The target is a Uma2 family endonuclease from Acidobacteriota, and the sequence shown may be only one of its domains.

Target sequence: MNTATKTVTANELFRMPDDGFRYELVDGELIQMTPSGGEHGAVVINLSSPLHQHVKVNKLGVVCGAETGYKLRSNPDTVLAPDISFVSAERIPASGIPQTFWTQPPDLVLRFINTYRIRRRALSTANLVGARTILQDRWS

Starting binder, a minibinder of 72 residues: QSIFPLKTKKGRSIGVPVWVMLNGKLEPVDEEFDPDAPNLSPDLRDVFKFFLKIVKEMEEEEEEEEEEEEEQ

Structure prediction before any mutation:
Amino acid sequence: MNTATKTVTANELFRMPDDGFRYELVDGELIQMTPSGGEHGAVVINLSSPLHQHVKVNKLGVVCGAETGYKLRSNPDTVLAPDISFVSAERIPASGIPQTFWTQPPDLVLRFINTYRIRRRALSTANLVGARTILQDRWS
Amino acid sequence: QSIFPLKTKKGRSIGVPVWVMLNGKLEPVDEEFDPDAPNLSPDLRDVFKFFLKIVKEMEEEEEEEEEEEEEQ
């Protein structure tokens, strides 16, 4: 009996019933996301709040908060959800900010790595580079 | 290798990987990236420079709070 691993589409992810978890989609595979810690959340808002105000006042585009989905690849689909993102005004579709996932990459992405030891200890460069390389592959 | 460290209130650092749109592709950037690079769009350059300003102000605010706590 042939069994094929069925891939999940961005539309299927968007319509999923809320089960209390957050997901990303990488090449058709759901990746369950762990809730962030309190320090991570506080830092995210402390960065995003003034950035949002600057962008809004100067009409530069839109800043999106945590877990906003971006469909970056199709067949199989990839949808990533950065912690902070910015889409420039010139790249917002004429139809406006979508009610669904964005179908284009943002102009600026911030994605926090859950590493809290980098300043005082010699964290392996390979660990940091490896994490960044994985994120880079997904955003390309 | 390329991380924008942010100092938190408890003295920890959090790495913030950043990507910017260059020539139609998101590229990873670090503290040594030139914000005046010619292939940043003008609006993205403005936003990125403002991001750098926020990071610097957050580090300065944390340093000031630590000094005040030590004086008390």

Every structure and every effect on binding described here is computed, not measured, and only experiments could confirm any of it.

How does I54L look for binding? Unremarkable: predicted binding is unchanged, and the working design stays as it is. Ile54 sits on the binder's long helix, where it touches the target's Leu47, Pro50 and Leu51. Leu54 touches the same three residues. The two side chains are equally greasy and nearly equal in size, which probably explains why this pocket hardly notices the swap.

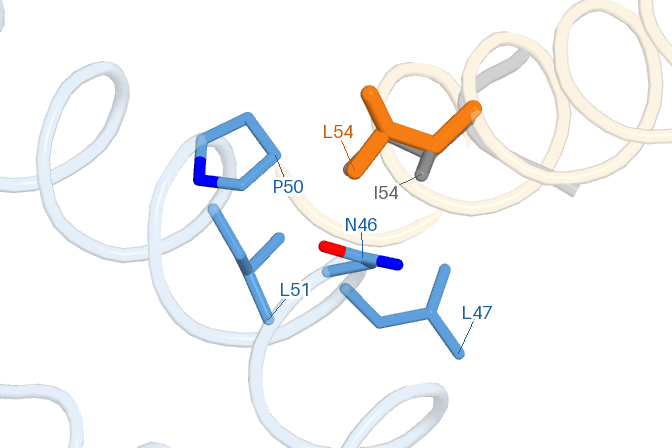
I54L in close-up, with the old side chain in gray, the new one in orange and the target's Asn46, Leu47, Pro50 and Leu51 in blue. These views use one predicted model apiece and draw its polar contacts as dashes; the discussion ignores those that don't recur across predictions.

Does P17E reduce the binder's affinity for the target? No, affinity is predicted to increase, and Glu17 is carried forward in the working design. Position 17 lies on the binder's second strand, which pairs with a target strand. Both Pro17 and Glu17 share a backbone hydrogen bond with the target's Arg111 and touch its Ile113, so the contacts alone don't account for the gain. One inference is that losing proline, a residue that fits poorly in strands, helps this edge.

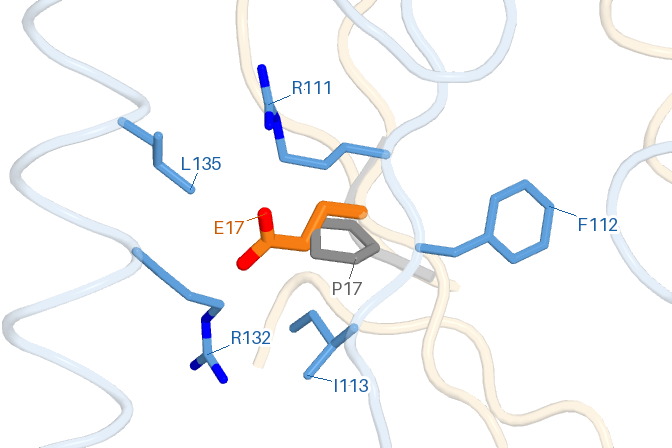
P17E in close-up, with the target's Arg111, Phe112, Ile113, Arg132 and Leu135.

What does E17W do to the interaction with the target? Nothing notable; the predicted interaction holds, and Glu17 stays. Trp17 keeps the backbone hydrogen bond with the target's Arg111 and the contact with Ile113. It also reaches across to the target's Leu128, Ala131, Arg132 and Leu135. That is a much wider footprint, yet it brings no predicted benefit. Perhaps the broad aromatic surface only makes up for the charge it replaces.

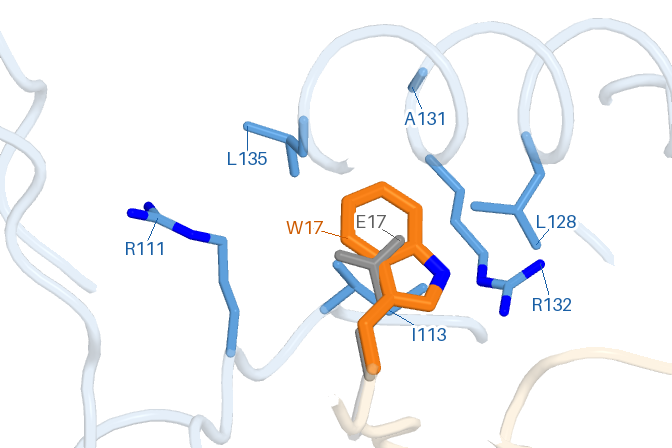
E17W in close-up, with the target's Arg111, Ile113, Leu128, Ala131, Arg132 and Leu135.

How does V16A look for binding? Unremarkable again, with predicted binding unchanged and Val16 retained. Val16 is Glu17's neighbor on the second strand, and it touches the target's Leu110 and Phe112. The smaller Ala16 still meets Phe112 but no longer reaches Leu110. Alanine is still nonpolar, so the greasy character of the spot survives, which may be why losing one contact costs so little.

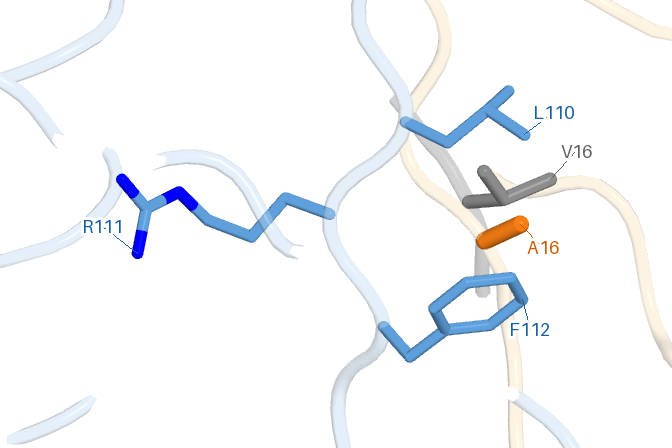
V16A in close-up, with the target's Leu110, Arg111 and Phe112.

Does M21F/P28V/F50E/I54Y reduce the binder's affinity for the target? No, affinity is predicted to stay steady, and none of the four substitutions is kept. Phe21, on the second strand, keeps Met21's contacts with the target's Pro105 and Asp107 and adds Arg91. Val28, on the third strand, gives up a slight touch on the target's Gln136. On the helix, Glu50 loses the target's Pro50 but still meets Leu51 and His54, while Tyr54 trades the target's Leu51 for Asn46. Elsewhere, Thr8 loses its hydrogen bond to the target's Glu39. Gains and losses come mixed, and the variant can't say which substitutions help or hurt.

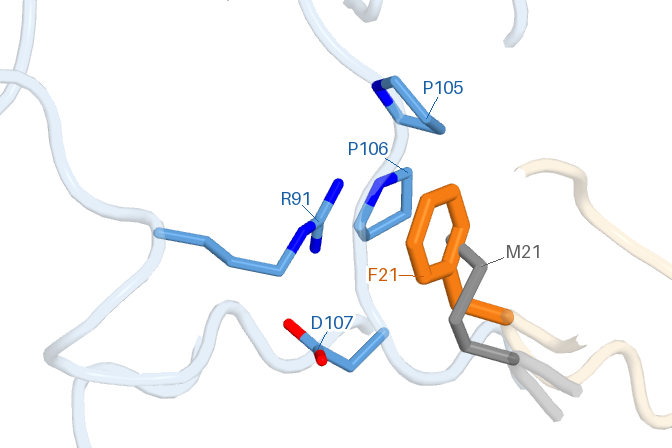
M21F in close-up, with the target's Arg91, Pro105, Pro106 and Asp107.

What does P28Q do to the interaction with the target? Nothing much: the modelled interaction holds, and Pro28 remains. This position, on the third strand, lies at the fringe of the interface. Pro28 only brushes the target's Gln136, and Gln28 makes no lasting contact at all. With so little touching the target before or after, a neutral result is what one would expect.

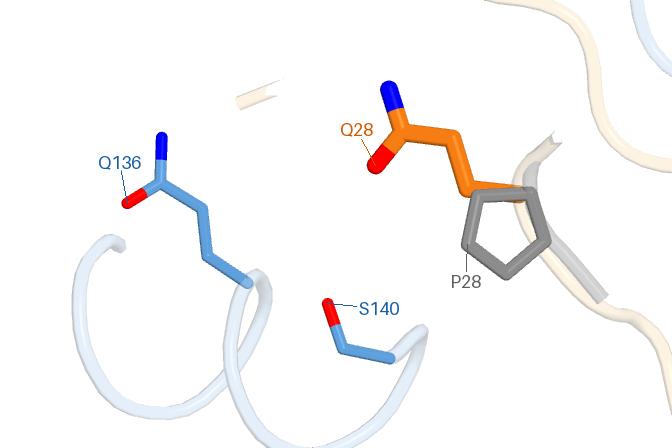
P28Q in close-up, with the target's Gln136 and Ser140.

How does T8Y/W19D/L44I/M58Y look for binding? Unremarkable, with predicted binding unchanged, so the working design doesn't move. Tyr8, on the first strand, keeps Thr8's hydrogen bond to the target's Glu39 and adds a contact with Val43. Trp19, on the second strand, lies against the target's Val109, Gln136 and Trp139. Asp19 gives up that surface but keeps the backbone hydrogen bond with Val109 and forms a salt bridge with Arg132. On the helix, Ile44 loses the target's Phe86 and keeps Asp107, while Tyr58 makes firmer contact with Val43, Asn46 and Leu47. The new salt bridge, a pairing of opposite charges, may offset some of the lost aromatic surface.

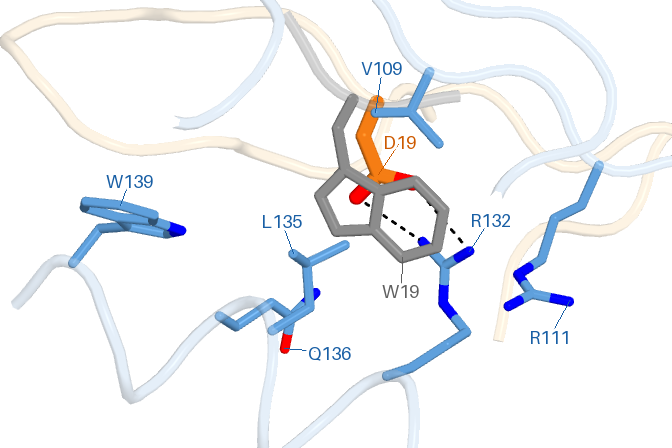
W19D in close-up, with the target's Val109, Arg111, Arg132, Leu135, Gln136 and Trp139.

Does S13V/D43E/V47I/F51L reduce the binder's affinity for the target? Yes, affinity is predicted to decrease, and all four substitutions are dropped. Ser13, on the second strand, makes a backbone hydrogen bond to the target's Thr115; Val13 loses it and touches Ile118 instead. Glu43, at the start of the helix, keeps Asp43's contact with the target's Leu60 but brings its negative charge close to Glu90. Ile47 keeps all of Val47's contacts, with the target's Val55, Leu60 and Phe86. Leu51 keeps Leu110 but loses Leu47. Repulsion between the like charges of Glu43 and the target's Glu90 is one plausible contributor, though the variant doesn't isolate it.

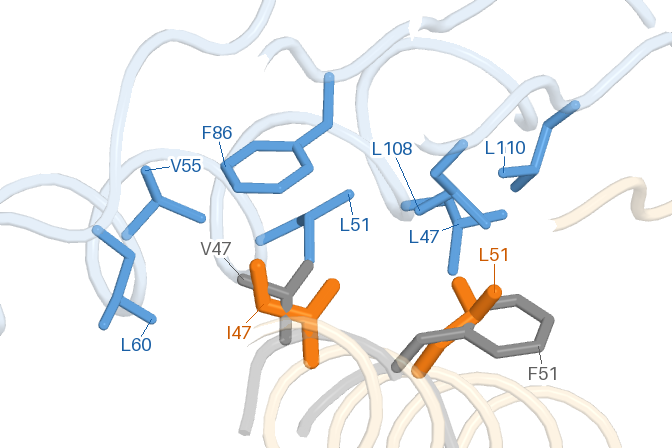
V47I and F51L in close-up, with the target's Leu47, Leu51, Val55, Leu60, Phe86, Leu108 and Leu110.

What does F50R do to the interaction with the target? Nothing notable, since the predicted interaction holds and Phe50 stays. Phe50 faces the target's Pro50, Leu51 and His54 from the helix. Arg50 lets go of Pro50, keeps the other two and adds a hydrogen bond to His54. The polar contact gained may roughly balance the greasy contact lost.

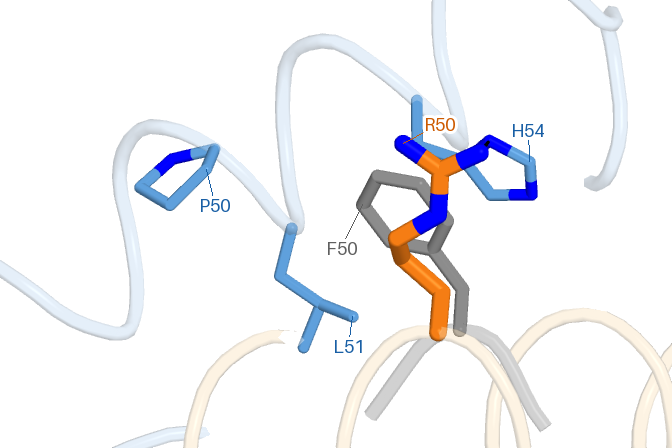
F50R in close-up, with the target's Pro50, Leu51 and His54.

How does I3F/V18A/W19E/F50Y look for binding? Unremarkable; predicted binding is unchanged and the working design stands. Phe3, in the loop before the first strand, extends Ile3's contact with the target's Ile113 to Thr115 and Ile118. Ala18, on the second strand, only grazes the target's Val109 and Leu110, where Val18 rests firmly on Leu110. Glu19 keeps the backbone hydrogen bond with the target's Val109 but loses the aromatic contacts with Gln136 and Trp139. Tyr50 loses only the target's Pro50. The larger Phe3 may compensate for some of what is trimmed elsewhere, but the group can't show that.

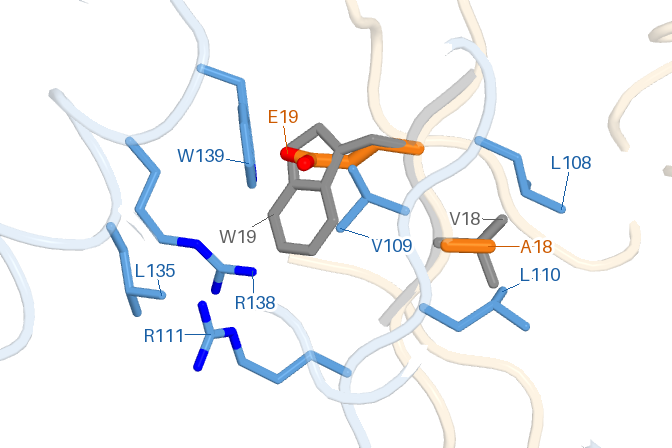
W19E and V18A in close-up, with the target's Leu108, Val109, Leu110, Arg111, Leu135, Arg138 and Trp139.

Does M21L reduce the binder's affinity for the target? No, affinity is predicted to hold steady, and Met21 is kept. Leu21 retains the backbone hydrogen bond with the target's Asp107 and the contacts with Pro105 and Asp107, and it adds Arg91. Meanwhile the binder's Leu44, on the helix, loses the target's Phe86. Methionine and leucine are both flexible and greasy, so a neutral exchange is unsurprising.

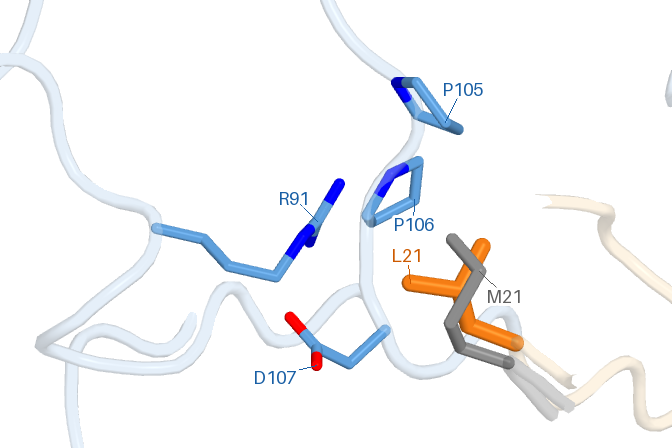
M21L in close-up, with the target's Arg91, Pro105, Pro106 and Asp107.

What does R12E/E17Q/V18R/F51R do to the interaction with the target? It loosens it greatly, according to the prediction, and the working design is left alone. The modelled complex also settles into a different pose, so contacts are lost well beyond any single side chain. Glu12, Gln17 and Arg18 no longer hold the target steadily, and position 17 loses its backbone hydrogen bond with the target's Arg111. Arg51, on the helix, keeps Leu110 but not Leu47. Val18 and Phe51 both rest on the target's leucines, so placing positive charge against that greasy surface is a likely part of the trouble. The four substitutions can't be separated, however.

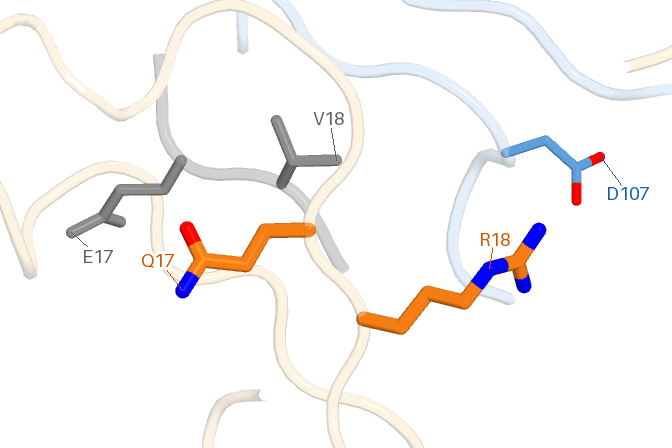
E17Q and V18R in close-up, with the old binder laid onto the new pose and the target's Asp107 shown.

How does Q1H/V16L/F50Y/F51L look for binding? Unremarkable, with no predicted change, and nothing is carried forward. His1, at the chain's start, loses a faint touch on the target's Arg132. Leu16 keeps both of Val16's partners, the target's Leu110 and Phe112. Tyr50 retains only His54 of Phe50's three contacts. Leu51 keeps the target's Leu47 and Leu110 and adds Leu108. Positions 16 and 51 stay greasy throughout, which may help the group hold its ground.

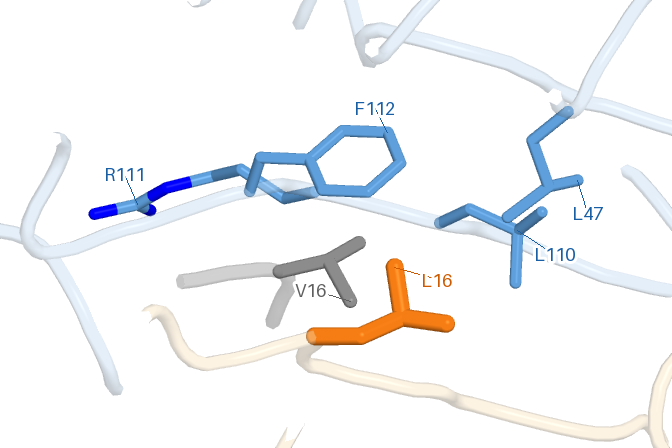
V16L in close-up, with the target's Leu47, Leu110, Arg111 and Phe112.

Does I14F/G15M/E17R/V47A reduce the binder's affinity for the target? No, predicted affinity looks steady, and the working design is unchanged. On the second strand, Phe14 gives up the target's Phe112 but gains His40 and Asn114, keeping Glu39 and Val43. Met15 preserves Gly15's backbone hydrogen bond with the target's Ile113 and adds a contact with Thr115. Arg17 also keeps its backbone hydrogen bond, with Arg111, and gains Leu135. On the helix, Ala47 retains only Phe86 of Val47's three contacts. The larger strand residues may cover for the smaller helix one, though the group leaves this open.

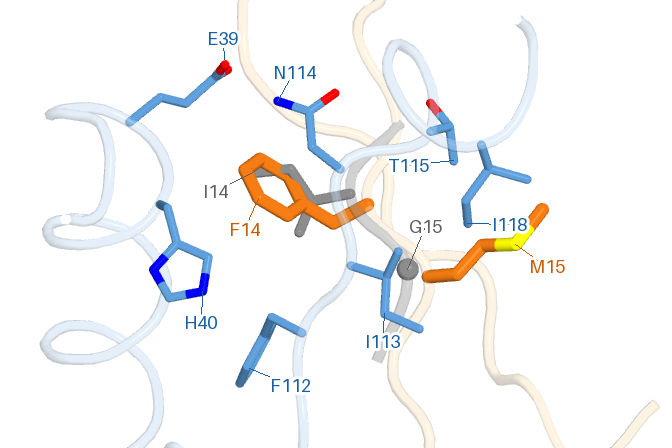
I14F and G15M in close-up, with the target's Glu39, His40, Phe112, Ile113, Asn114, Thr115 and Ile118.

What does V16I do to the interaction with the target? Nothing notable; the predicted interaction holds and Val16 stays. Ile16 touches the same target residues, Leu110 and Phe112, and the binder's Met58 gains a contact with Val43. Isoleucine is just a slightly larger version of valine, so similar behavior makes sense here.

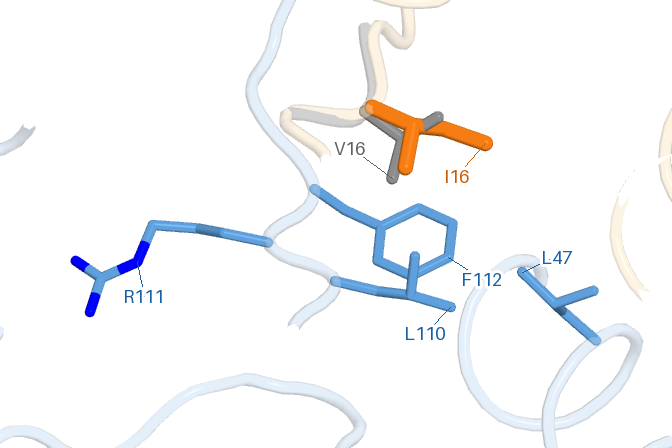
V16I in close-up, with the target's Leu47, Leu110, Arg111 and Phe112.

How does T8L/V16I/E27V/P28Q look for binding? Promising: predicted binding improves, and all four substitutions enter the working design. Leu8 loses Thr8's hydrogen bond to the target's Glu39 but still touches that residue. Ile16 keeps Leu110 and Phe112. Val27, on the third strand, makes no steady contact, just like Glu27 before it, and Gln28 still only brushes Gln136. The listed contacts don't explain the gain. V16I and P28Q each look neutral alone in the earlier background, so the benefit may involve T8L, E27V or the combination.

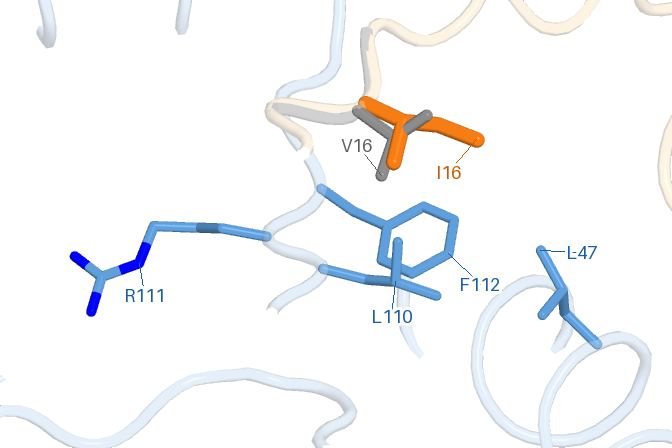
V16I in close-up, as part of T8L/V16I/E27V/P28Q, with the target's Leu47, Leu110, Arg111 and Phe112.

Does M21L reduce the binder's affinity for the target in this new background? No, affinity is again predicted to be steady, and Met21 remains. The contacts shift just as before: Leu21 adds the target's Arg91 and keeps Pro105 and Asp107, while the binder's Leu44 loses Phe86. Two similar greasy side chains still seem interchangeable here.

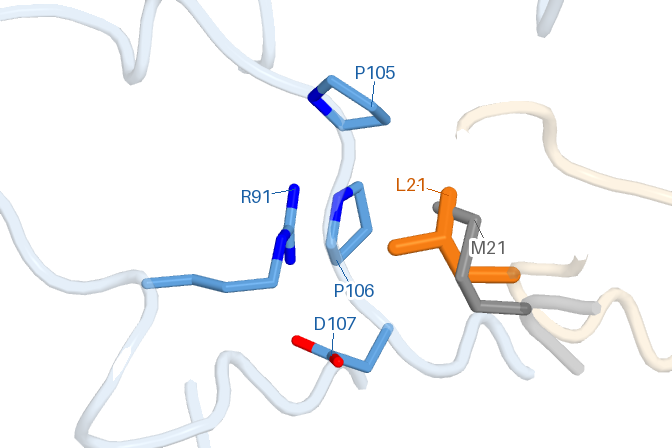
M21L in close-up in the updated working design, with the target's Arg91, Pro105, Pro106 and Asp107.

What does W19F/M21Y/D46Y/V47F do to the interaction with the target? It loosens it, by the prediction, and the working design keeps its original residues. Phe19 holds the target's Val109 but loses Leu135. Tyr21 adds Arg91 to Met21's contacts. On the helix, Tyr46 swaps Asp46's hydrogen bond to the target's His54 for a contact with Leu60. Phe47 touches more of the target than Val47 does, adding Leu51, Val63 and Leu108 but losing Leu60. More contact doesn't mean better predicted binding here; the lost polar bond to His54 may matter, but the group doesn't isolate it.

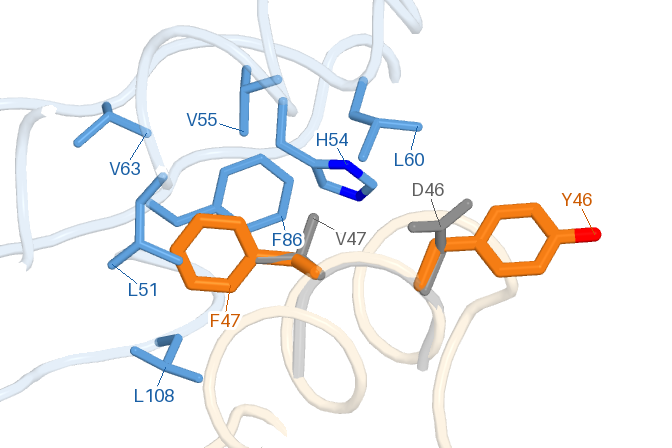
V47F and D46Y in close-up, with the target's Leu51, His54, Val55, Leu60, Val63, Phe86 and Leu108.

How does W19T/K25R/V47I/F51D look for binding? Poor: predicted binding deteriorates sharply, and none of the four is adopted. The modelled pose shifts as well. Thr19 keeps the backbone hydrogen bond with the target's Val109 but loses the side-chain contacts with Val109 and Leu135. Arg25, on the third strand, loses Lys25's contact with Ser140. Ile47 matches Val47's contacts. Asp51 merely grazes the target's Leu47 and Leu110, where Phe51 rests firmly. An acid facing two leucines is a probable contributor, but the group can't assign the blame.

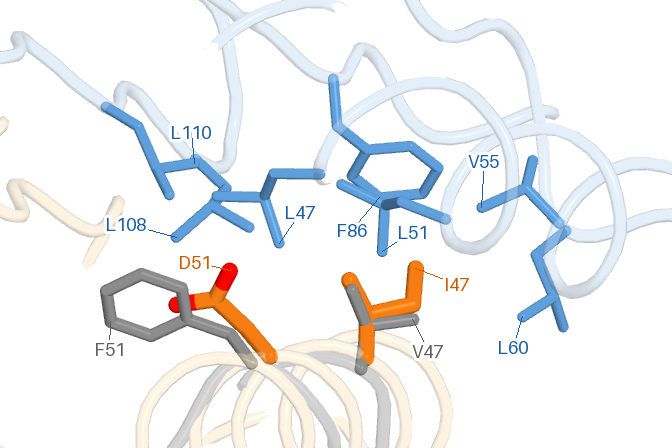
V47I and F51D in close-up, with the old binder laid onto the new pose and the target's Leu47, Leu51, Val55, Leu60, Phe86, Leu108 and Leu110.

The best design overall is therefore the starting binder with T8L/V16I/P17E/E27V/P28Q, and its predicted binding is far better than the start's.

Final binder sequence: QSIFPLKLKKGRSIGIEVWVMLNGKLVQVDEEFDPDAPNLSPDLRDVFKFFLKIVKEMEEEEEEEEEEEEEQ

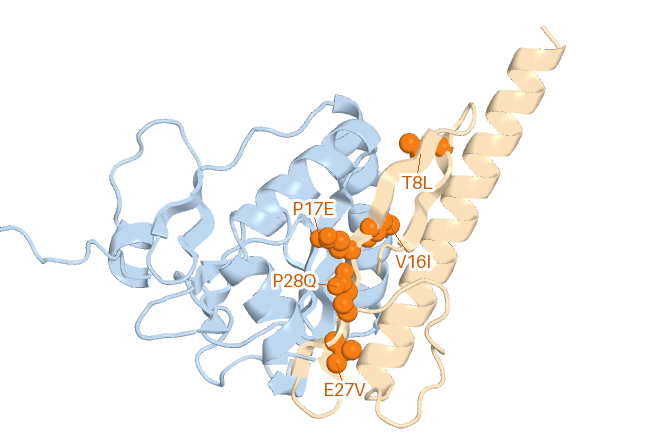
The whole final complex, with the target in pale blue, the binder in pale orange and the side chains that differ from the start as orange spheres.

What does this target want from a binder? The predictions favor a strand that pairs with the target's own strand, backed by a helix with a greasy face. Along the second strand, positions 15, 17, 19 and 21 share backbone hydrogen bonds with the target's Ile113, Arg111, Val109 and Asp107. At 17, replacing proline is the clearest single gain. Glutamate serves well and, in the final model, forms a salt bridge with the target's Arg132, though tryptophan does equally well alone, so the charge isn't clearly essential.

Between those positions, 16 and 18 call for nonpolar side chains against the target's Leu110. Size matters little at 16, and alanine at 18 is tolerated within a group. Position 21 accepts methionine or leucine. Position 19 is harder to read: acids hold up in mixed variants, while phenylalanine and threonine appear only in losing ones.

On the helix, 51 favors a greasy residue facing the target's Leu47 and Leu110, and 54 accepts isoleucine or leucine. Position 50 is forgiving, even of arginine. Valine is the safe choice at 47, since isoleucine and phenylalanine appear only in losing groups and bring no visible advantage. Asp46, with its hydrogen bond to the target's His54, also seems worth keeping.

The main things to avoid are charges at 18 or 51, and extra negative charge near the target's Glu90 or Glu39, where the binder's Arg12 forms a salt bridge in the final model. These warnings rest on grouped substitutions, so they are cautions rather than rules. The gain from T8L/V16I/E27V/P28Q likewise belongs to the set until its members are tested apart.